Researcher: This site, on a nonstructural protein from Microviridae sp., mixes acidic side chains with aromatic and aliphatic ones. How does a nanobody satisfy both charge and grease?

The target sequence is MKYVYSVFDKKAGVYCTPFVSHSDATATRDFRQAVNDPSTQVCKYASDFELFCLGAWDEDVGSLQPTASPVFVVNGMSLQEAS

The starting nanobody is QVQLQESGGGLVQAGGSLRLSCAAAGRTSGIQAVGWFRQAPGKEREFVGTMDLLRGLTYYADSVKGRFIISRDNAKNTVYLQMNSLKPEDTAVYYCAAKVLDEDEDKEERYWGQGTQVTVSS

Here is the predicted structure of the unmutated complex.
């Protein structure tokens, strides 16, 4: 069982290309890495980006089940390390 | 380690209803999903339906969609299969299975219950 996530860009008003992760914890870890990578727009404008869960993926049966609406996980600014 | 116990099986008339229970014990905090499977005599085990425990999303095999409903009681660590409008073709041993994410969150193990017999008479 895995879950589908996306990063919402509040300024552009769009969800980025979705990705699969094992849990909110592992999806957040990947998002944290982007928020703290100076080469990314997510790092430069961290408060504009939010992580959402979009659904569940069951690879055993090939089932993708979306949530009724995207489920908020975390805002990028809260993951940004102090420098 | 997770232990699963099904209950609620039995004999029921066609068109009737039955509710199965899957009670979980042991390291239940790692359970990500509980699924239901069934095996009729002389047939392969087939998927019935699953609930993910993070978001509560359910999905079903086409043969049971609209008739079977999975629900849960988190206080009892129990998942239910409500079977409505039962048909003779639903006769099988029903199994629950739990998918458990390990400590590293990168390996998934599956645990099976012992099974419970459901018989639907015409």
């Amino acid at each position: 069982m895995k879950y589908v996530y996306s990063v919402f860009d509040k300024k552009a008003g769009v969800y980025c290309t979705p990705f699969v992760s094992h849990s909110d914890a592992t999806a957040t870890r990947d998002f944290r890495q982007a928020v703290n990578d100076p080469s990314t727009q997510v790092c430069k404008y961290a408060s504009d980006f939010e992580l959402f869960c979009l659904g569940a993926w069951d690879e055993d049966v090939g089932s993708l089940q979306p949530t009724a609406s995207p489920v908020f996980v975390v805002n990028g600014m809260s993951l940004q390390e102090a420098s | 380690q997770v232990q699963l116990q099904e209950s609620g099986g039995g004999l029921v008339q066609a068109g009737g209803s039955l509710r199965l229970s899957c009670a979980a014990a042991g390291r239940t905090s790692g359970i990500q999903a509980v699924g239901w499977f069934r095996q009729a005599p002389g047939k392969e085990r087939e998927f019935v339906g699953t609930m993910d425990l993070l978001r509560g999303l359910t999905y079903y095999a086409d043969s049971v969609k609209g008739r079977f409903i999975i629900s849960r009681d988190n206080a009892k660590n129990t998942v239910y299969l409500q079977m409505n409008s039962l048909k003779p073709e639903d006769t099988a041993v029903y199994y629950c299975a739990a998918k458990v994410l390990d400590e590293d969150e990168d390996k998934e193990e599956r645990y099976w219950g012992q099974g419970t017999q459901v018989t639907v008479s015409s």

Modeller: Every structure and binding outcome here is a computer prediction, not a measurement. Numbering runs sequentially along each chain, not by an antibody scheme. Each mutant is made from the incumbent, the best binder so far.

Researcher: Is D to L at position 52, in CDR2, likely to gain or lose affinity?

Modeller: Likely to lose a great deal. The binder's D52 hydrogen-bonds to target Y3 and lies against M1 and A56. Leucine cannot make that bond, which may be why the mutant finds no reliable pose.

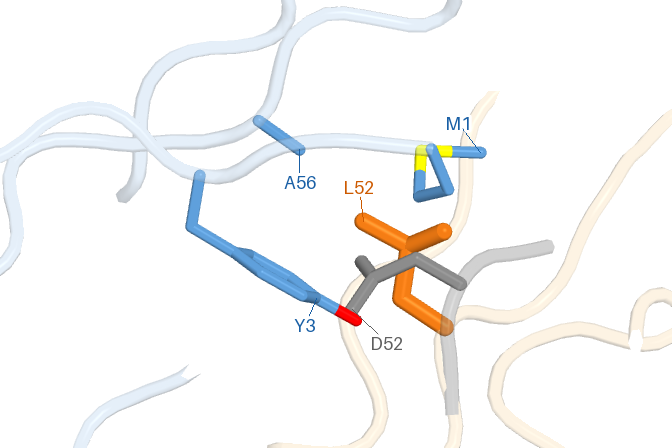
D to L at position 52 near target M1, Y3 and A56, with the old side chain gray, the new orange and the target blue. Throughout, dashed lines are the polar contacts of just the one model drawn; the description keeps to bonds found in a majority of the models.

Researcher: What happens with D to E at position 52, plus L to Y at position 101 in CDR3?

Modeller: Binding probably improves, making this the incumbent. E52 keeps the bond to target Y3, while the larger Y101 touches target T26 as well as H22. Binder E108 also gains a salt bridge to target K2. Neither mutation can take sole credit.

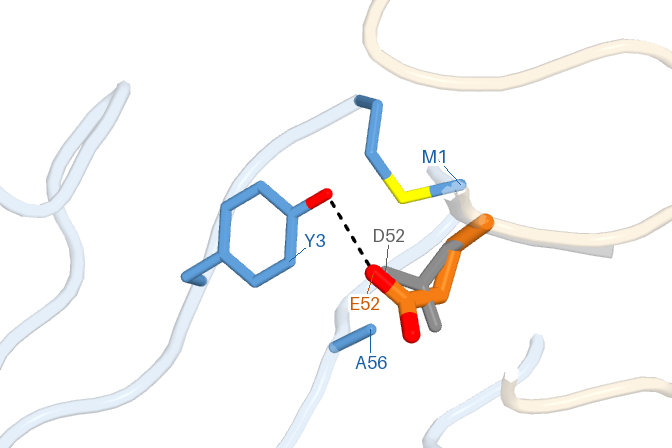
D to E at position 52, beside target M1, Y3 and A56.

Researcher: How does Y to V at position 59, with E to D at position 108, stack up?

Modeller: Behind the incumbent, by prediction. In CDR2, valine still touches target Q65 but loses tyrosine's hydrogen bond to D58 and contact with S63. In CDR3, D108 keeps the bridge to target K2 but no longer reaches H22.

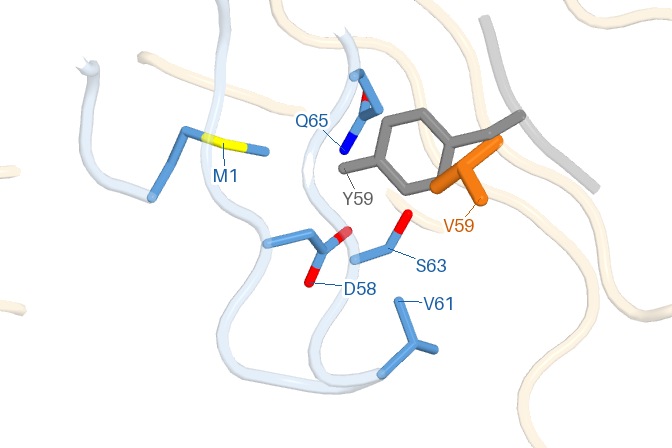
Y to V at position 59, near target D58, S63 and Q65.

Researcher: Would R to Q at position 55, with E to M at position 108, outcompete the incumbent?

Modeller: No, plausibly it would lose badly. In CDR2, Q55 trades arginine's bridge to target D24 and packing on C53 and V71 for contact with T67. M108 only grazes the target, so the bridge to K2 goes too.

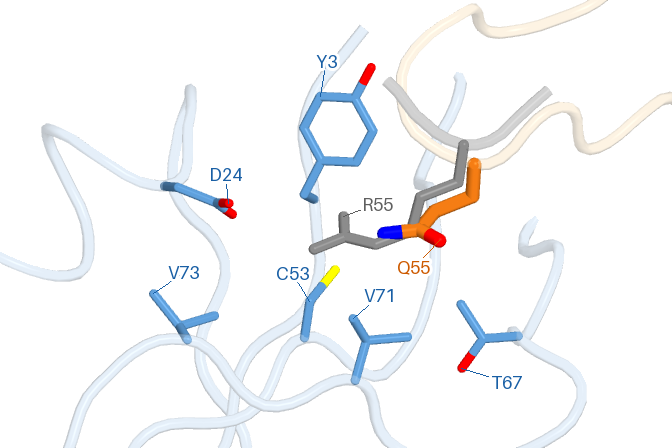
R to Q at position 55, near target D24, C53, T67 and V71.

Researcher: Does L to K at position 54, in CDR2, weaken the interaction?

Modeller: No, it is predicted to tighten, and this becomes the incumbent. Leucine rested on target Y3, whereas lysine forms a salt bridge with D24. Pairing with that acid probably explains the gain.

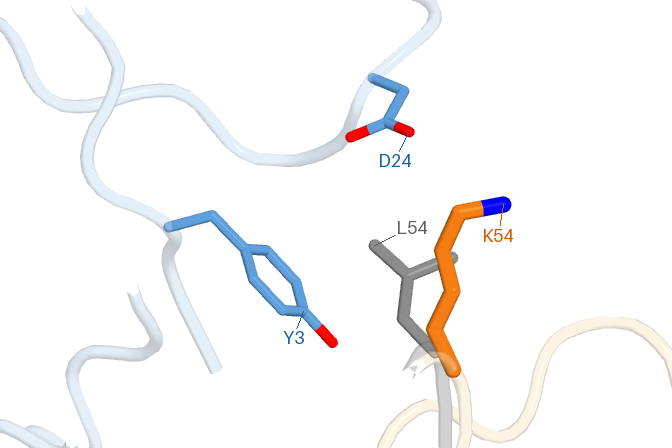
L to K at position 54, beside target Y3 and D24.

Researcher: Is affinity likely to rise or fall with Q to M at position 32, in CDR1, and E to Y at position 52?

Modeller: Likely to fall sharply. M32 adds contact with target Y3 but drops glutamine's bond to the H22 backbone. Y52 bonds to target D58 instead of Y3, and binder Y59 and K99 lose their links to D58, perhaps crowded out.

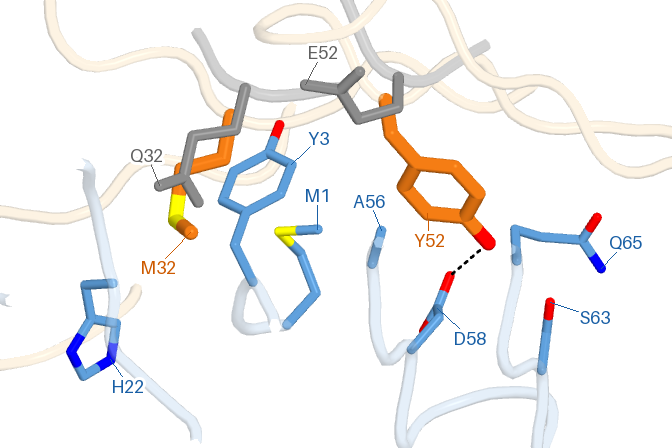
Q to M at position 32 and E to Y at position 52, near target Y3, H22 and D58.

Researcher: What does E to M at position 52 do alone?

Modeller: Binding probably deteriorates greatly. Methionine lies against target M1 and A56, but the hydrogen bond to Y3 is gone. Similar length without the carboxylate seems insufficient.

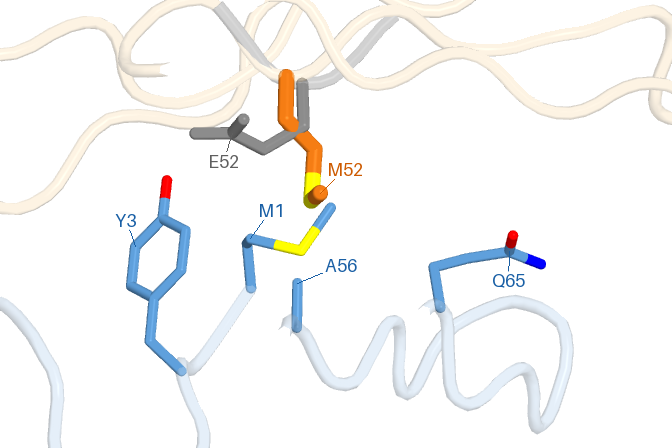
E to M at position 52, beside target M1, Y3 and A56.

Researcher: Where does Q to L at position 32, with R to G at position 55, stand?

Modeller: Far behind in the predictions, with no dependable pose. Leucine cannot replace glutamine's bond to the target's H22 backbone, and glycine has no side chain to offer D24, C53 or V71.

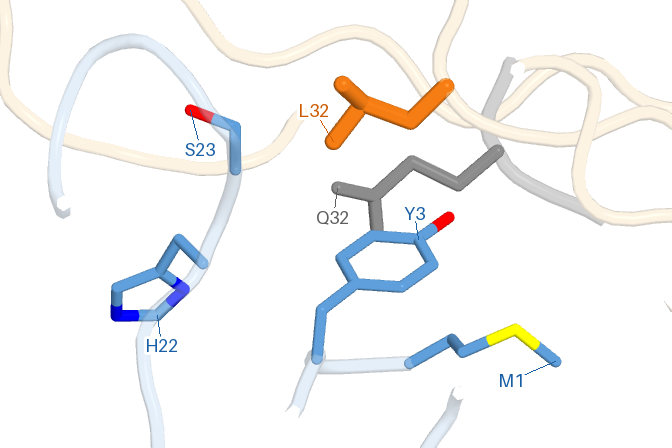
Q to L at position 32, near target M1, Y3 and H22.

Researcher: Would R to Y at position 55, with D to G at position 106 in CDR3, beat the incumbent?

Modeller: Yes, plausibly, and it takes over. Y55 gives up the bridge to target D24 but spreads across Y3, C53, T67 and V71. The ring may suit that largely nonpolar patch, with binder K54 already serving D24. D106 only brushed target H22 and glycine makes no lasting contact, though it could still contribute.

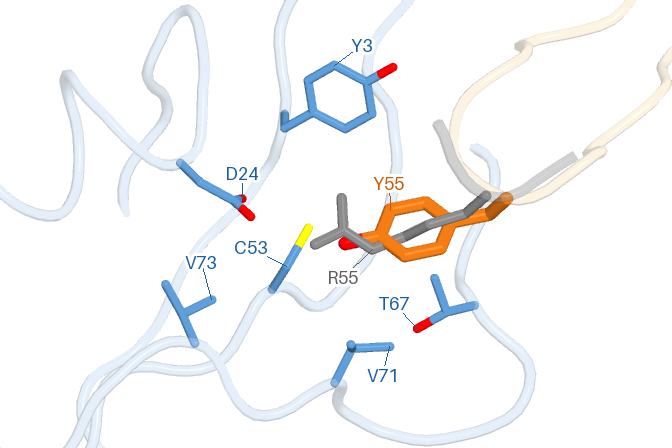
R to Y at position 55, among target Y3, D24, C53, T67 and V71.

Researcher: Do A to I at position 33, in CDR1, and Y to T at position 101 weaken binding?

Modeller: Yes, greatly, by prediction. T101 loses the ring's contacts with target H22 and T26. Alanine hardly met target M1; isoleucine presses on M1 and D58, possibly displacing binder Y59, which loses its bond to D58.

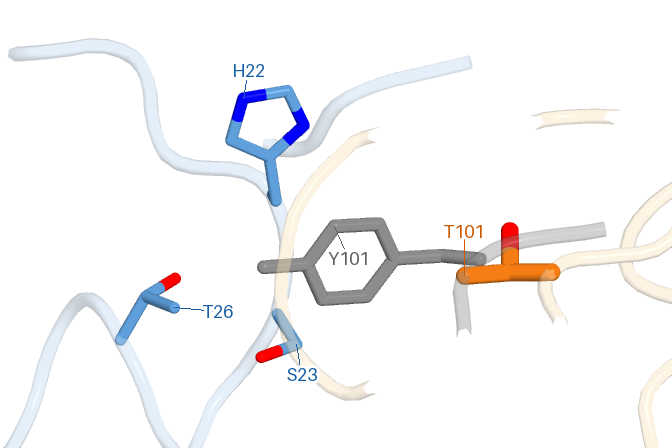
Y to T at position 101, near target H22 and T26.

Researcher: Is a gain or a loss likely from K to Y at position 99, in CDR3, with E to N at position 108?

Modeller: A large loss is likely, and no credible pose emerges. K99 bridges target D58 and D60, and E108 bridges K2. Neutral replacements can form none of those ion pairs.

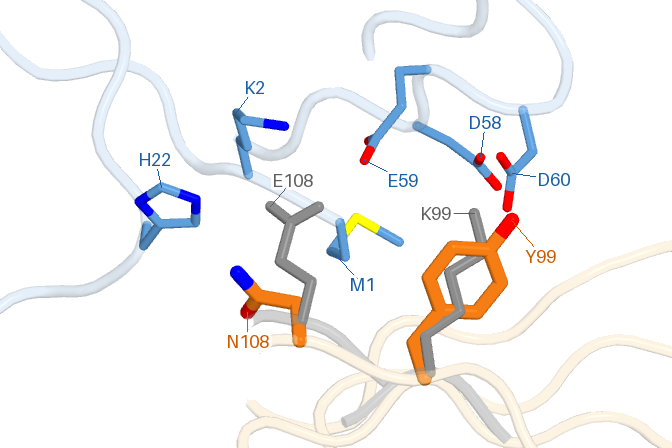
K to Y at position 99 and E to N at position 108, laid onto the earlier design's pose near target K2, D58 and D60.

Researcher: What happens on reverting Y to R at position 55 and Y to L at position 101?

Modeller: Binding probably drops steeply. R55 regains target D24 but leaves Y3 and T67, while L101 keeps H22 without T26. Binder E108 also loses its bridge to target K2.

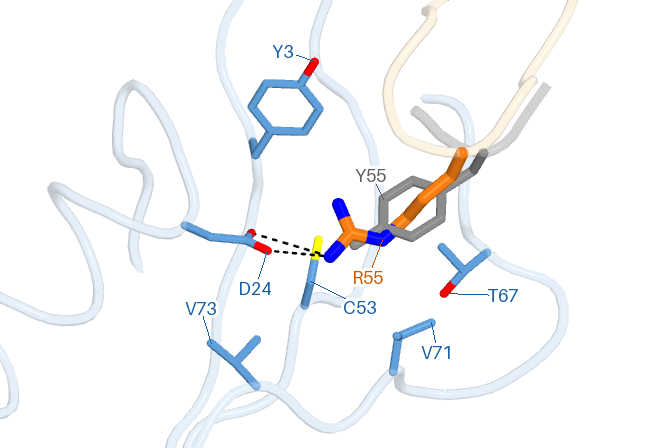
Y to R at position 55, among target Y3, D24, C53 and T67.

Researcher: How does E to Y at position 52, with Y to V at position 59, compare?

Modeller: It is modelled as far behind. Y52 takes over the bond to target D58 but abandons Y3, and V59 retains only target Q65. Moving the tyrosine apparently cannot replace the original pair.

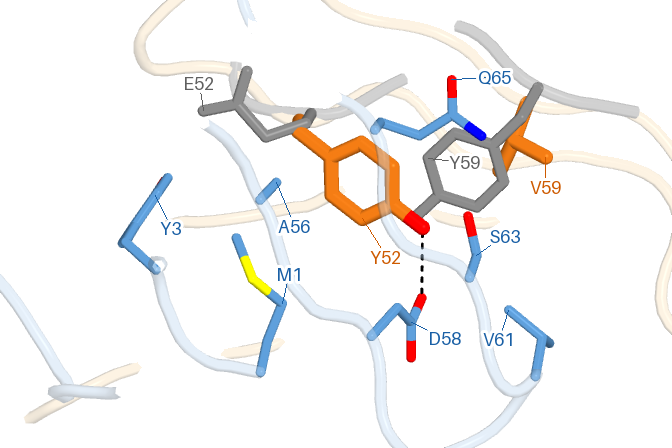
E to Y at position 52 and Y to V at position 59, near target Y3, D58 and Q65.

Researcher: Would E to G at position 52, with Y to F at position 55, outcompete the incumbent?

Modeller: No, plausibly it would lose heavily. F55 preserves tyrosine's packing and adds target G55. Glycine loses the bond to target Y3, and binder Y59 lets go of target D58 and Q65. That points toward position 52, without isolating it.

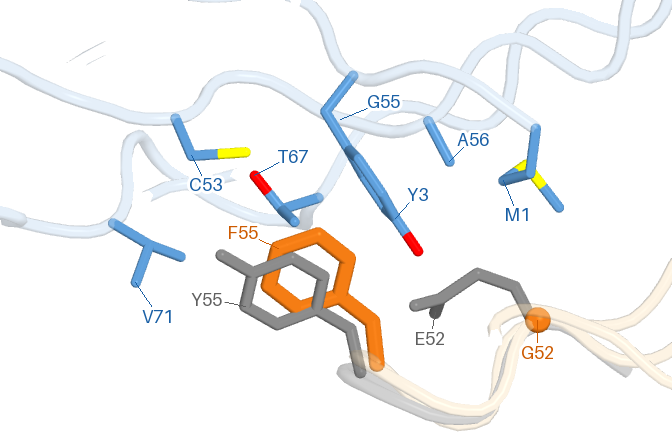
E to G at position 52 and Y to F at position 55, near target Y3, C53 and V71.

Researcher: Does E to S at position 52 weaken the interaction?

Modeller: Yes, the predicted weakening is large, although serine still hydrogen-bonds to target Y3. Packing at this position disappears, and binder Y55 and Y59 lose target Y3 and D58 respectively. The acid's charge or bulk probably matters too.

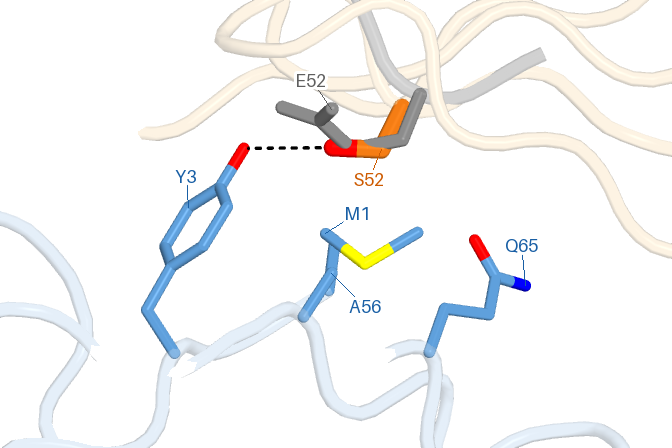
E to S at position 52, beside target M1 and Y3.

Researcher: Should affinity rise or fall with Y to T at position 55 and L to Y at position 57, both in CDR2?

Modeller: It is expected to fall a long way. T55 keeps target T67 but loses Y3, C53 and V71. Y57 merely touches target Q65, as leucine did, and binder F47 and Y59 shed contacts.

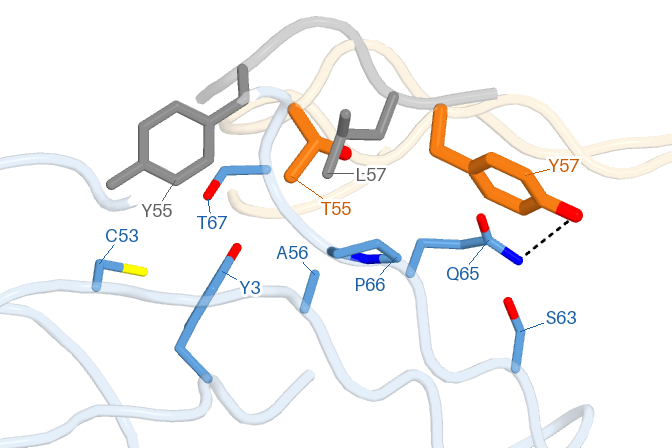
Y to T at position 55 and L to Y at position 57, near target Y3, Q65 and T67.

Researcher: What follows from Y to E at position 101 and E to Q at position 103, both in CDR3?

Modeller: Binding probably deteriorates. E101 swaps packing on target H22 and T26 for a hydrogen bond to H22, and Q103 loses glutamate's bond to target S23. Binder E108 also parts from target K2 and its bond to H22.

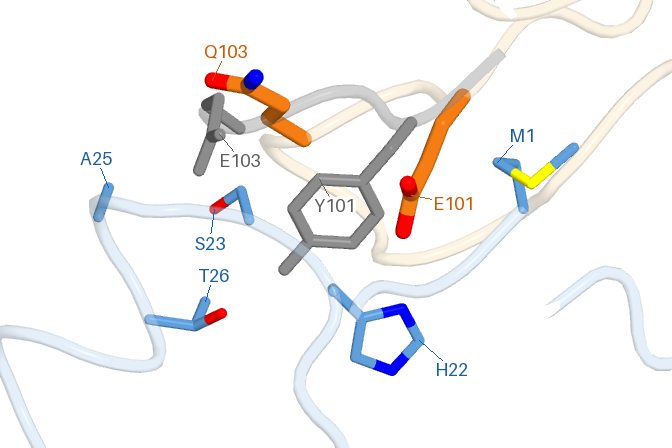
Y to E at position 101 and E to Q at position 103, near target H22, S23 and T26.

Researcher: How does T to K at position 50, in CDR2, with E to K at position 108, stack up?

Modeller: Far behind, by prediction, with no trustworthy pose. T50 only skimmed target D58, and lysine may not fit there. Reversing the charge at 108 could ease repulsion from target E59, but replaces the bridge to K2 with a like-charge pairing.

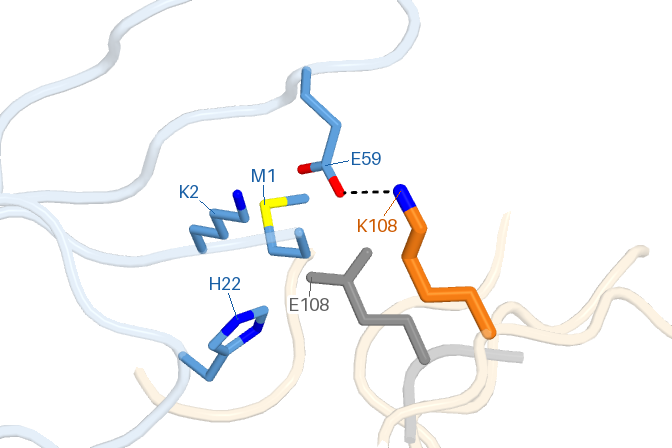
E to K at position 108, near target K2, H22 and E59.

Researcher: Which design comes out best?

Modeller: The incumbent carrying E52, K54, Y55, Y101 and G106. It is predicted to bind far better than the start, with a confidently modelled interface.

Its sequence is QVQLQESGGGLVQAGGSLRLSCAAAGRTSGIQAVGWFRQAPGKEREFVGTMELKYGLTYYADSVKGRFIISRDNAKNTVYLQMNSLKPEDTAVYYCAAKVYDEDEGKEERYWGQGTQVTVSS

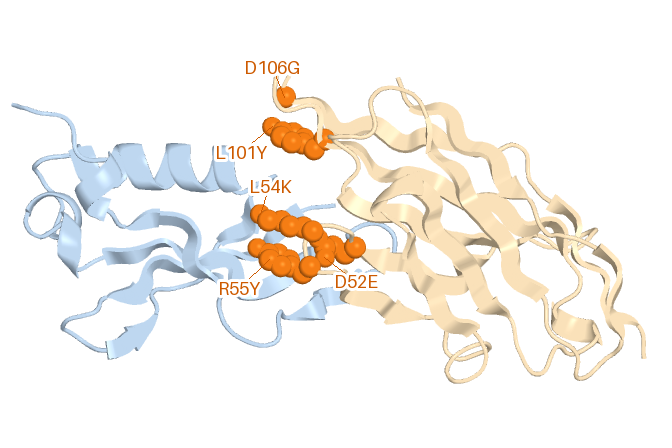
The final complex, with the target pale blue, the binder pale orange and side chains that differ from the start as orange spheres.

Researcher: So what does this target want from a binder?

Modeller: The predictions favor aromatic packing alongside matched charges. Single mutations give the clearest evidence: an acid at binder position 52, bonded to target Y3, and lysine at 54 for D24. Paired mutations suggest rings at 55, over target Y3, C53, T67 and V71, and at 101, over H22 and T26. They also support keeping binder Y59 for target D58, K99 for D58 and D60, E108 for K2 and H22, and Q32 for the H22 backbone.

The predictions argue against neutral replacements at 52, small side chains at 55, 59 or 101, removing the charges at 99 and 108, and added bulk that crowds target D58.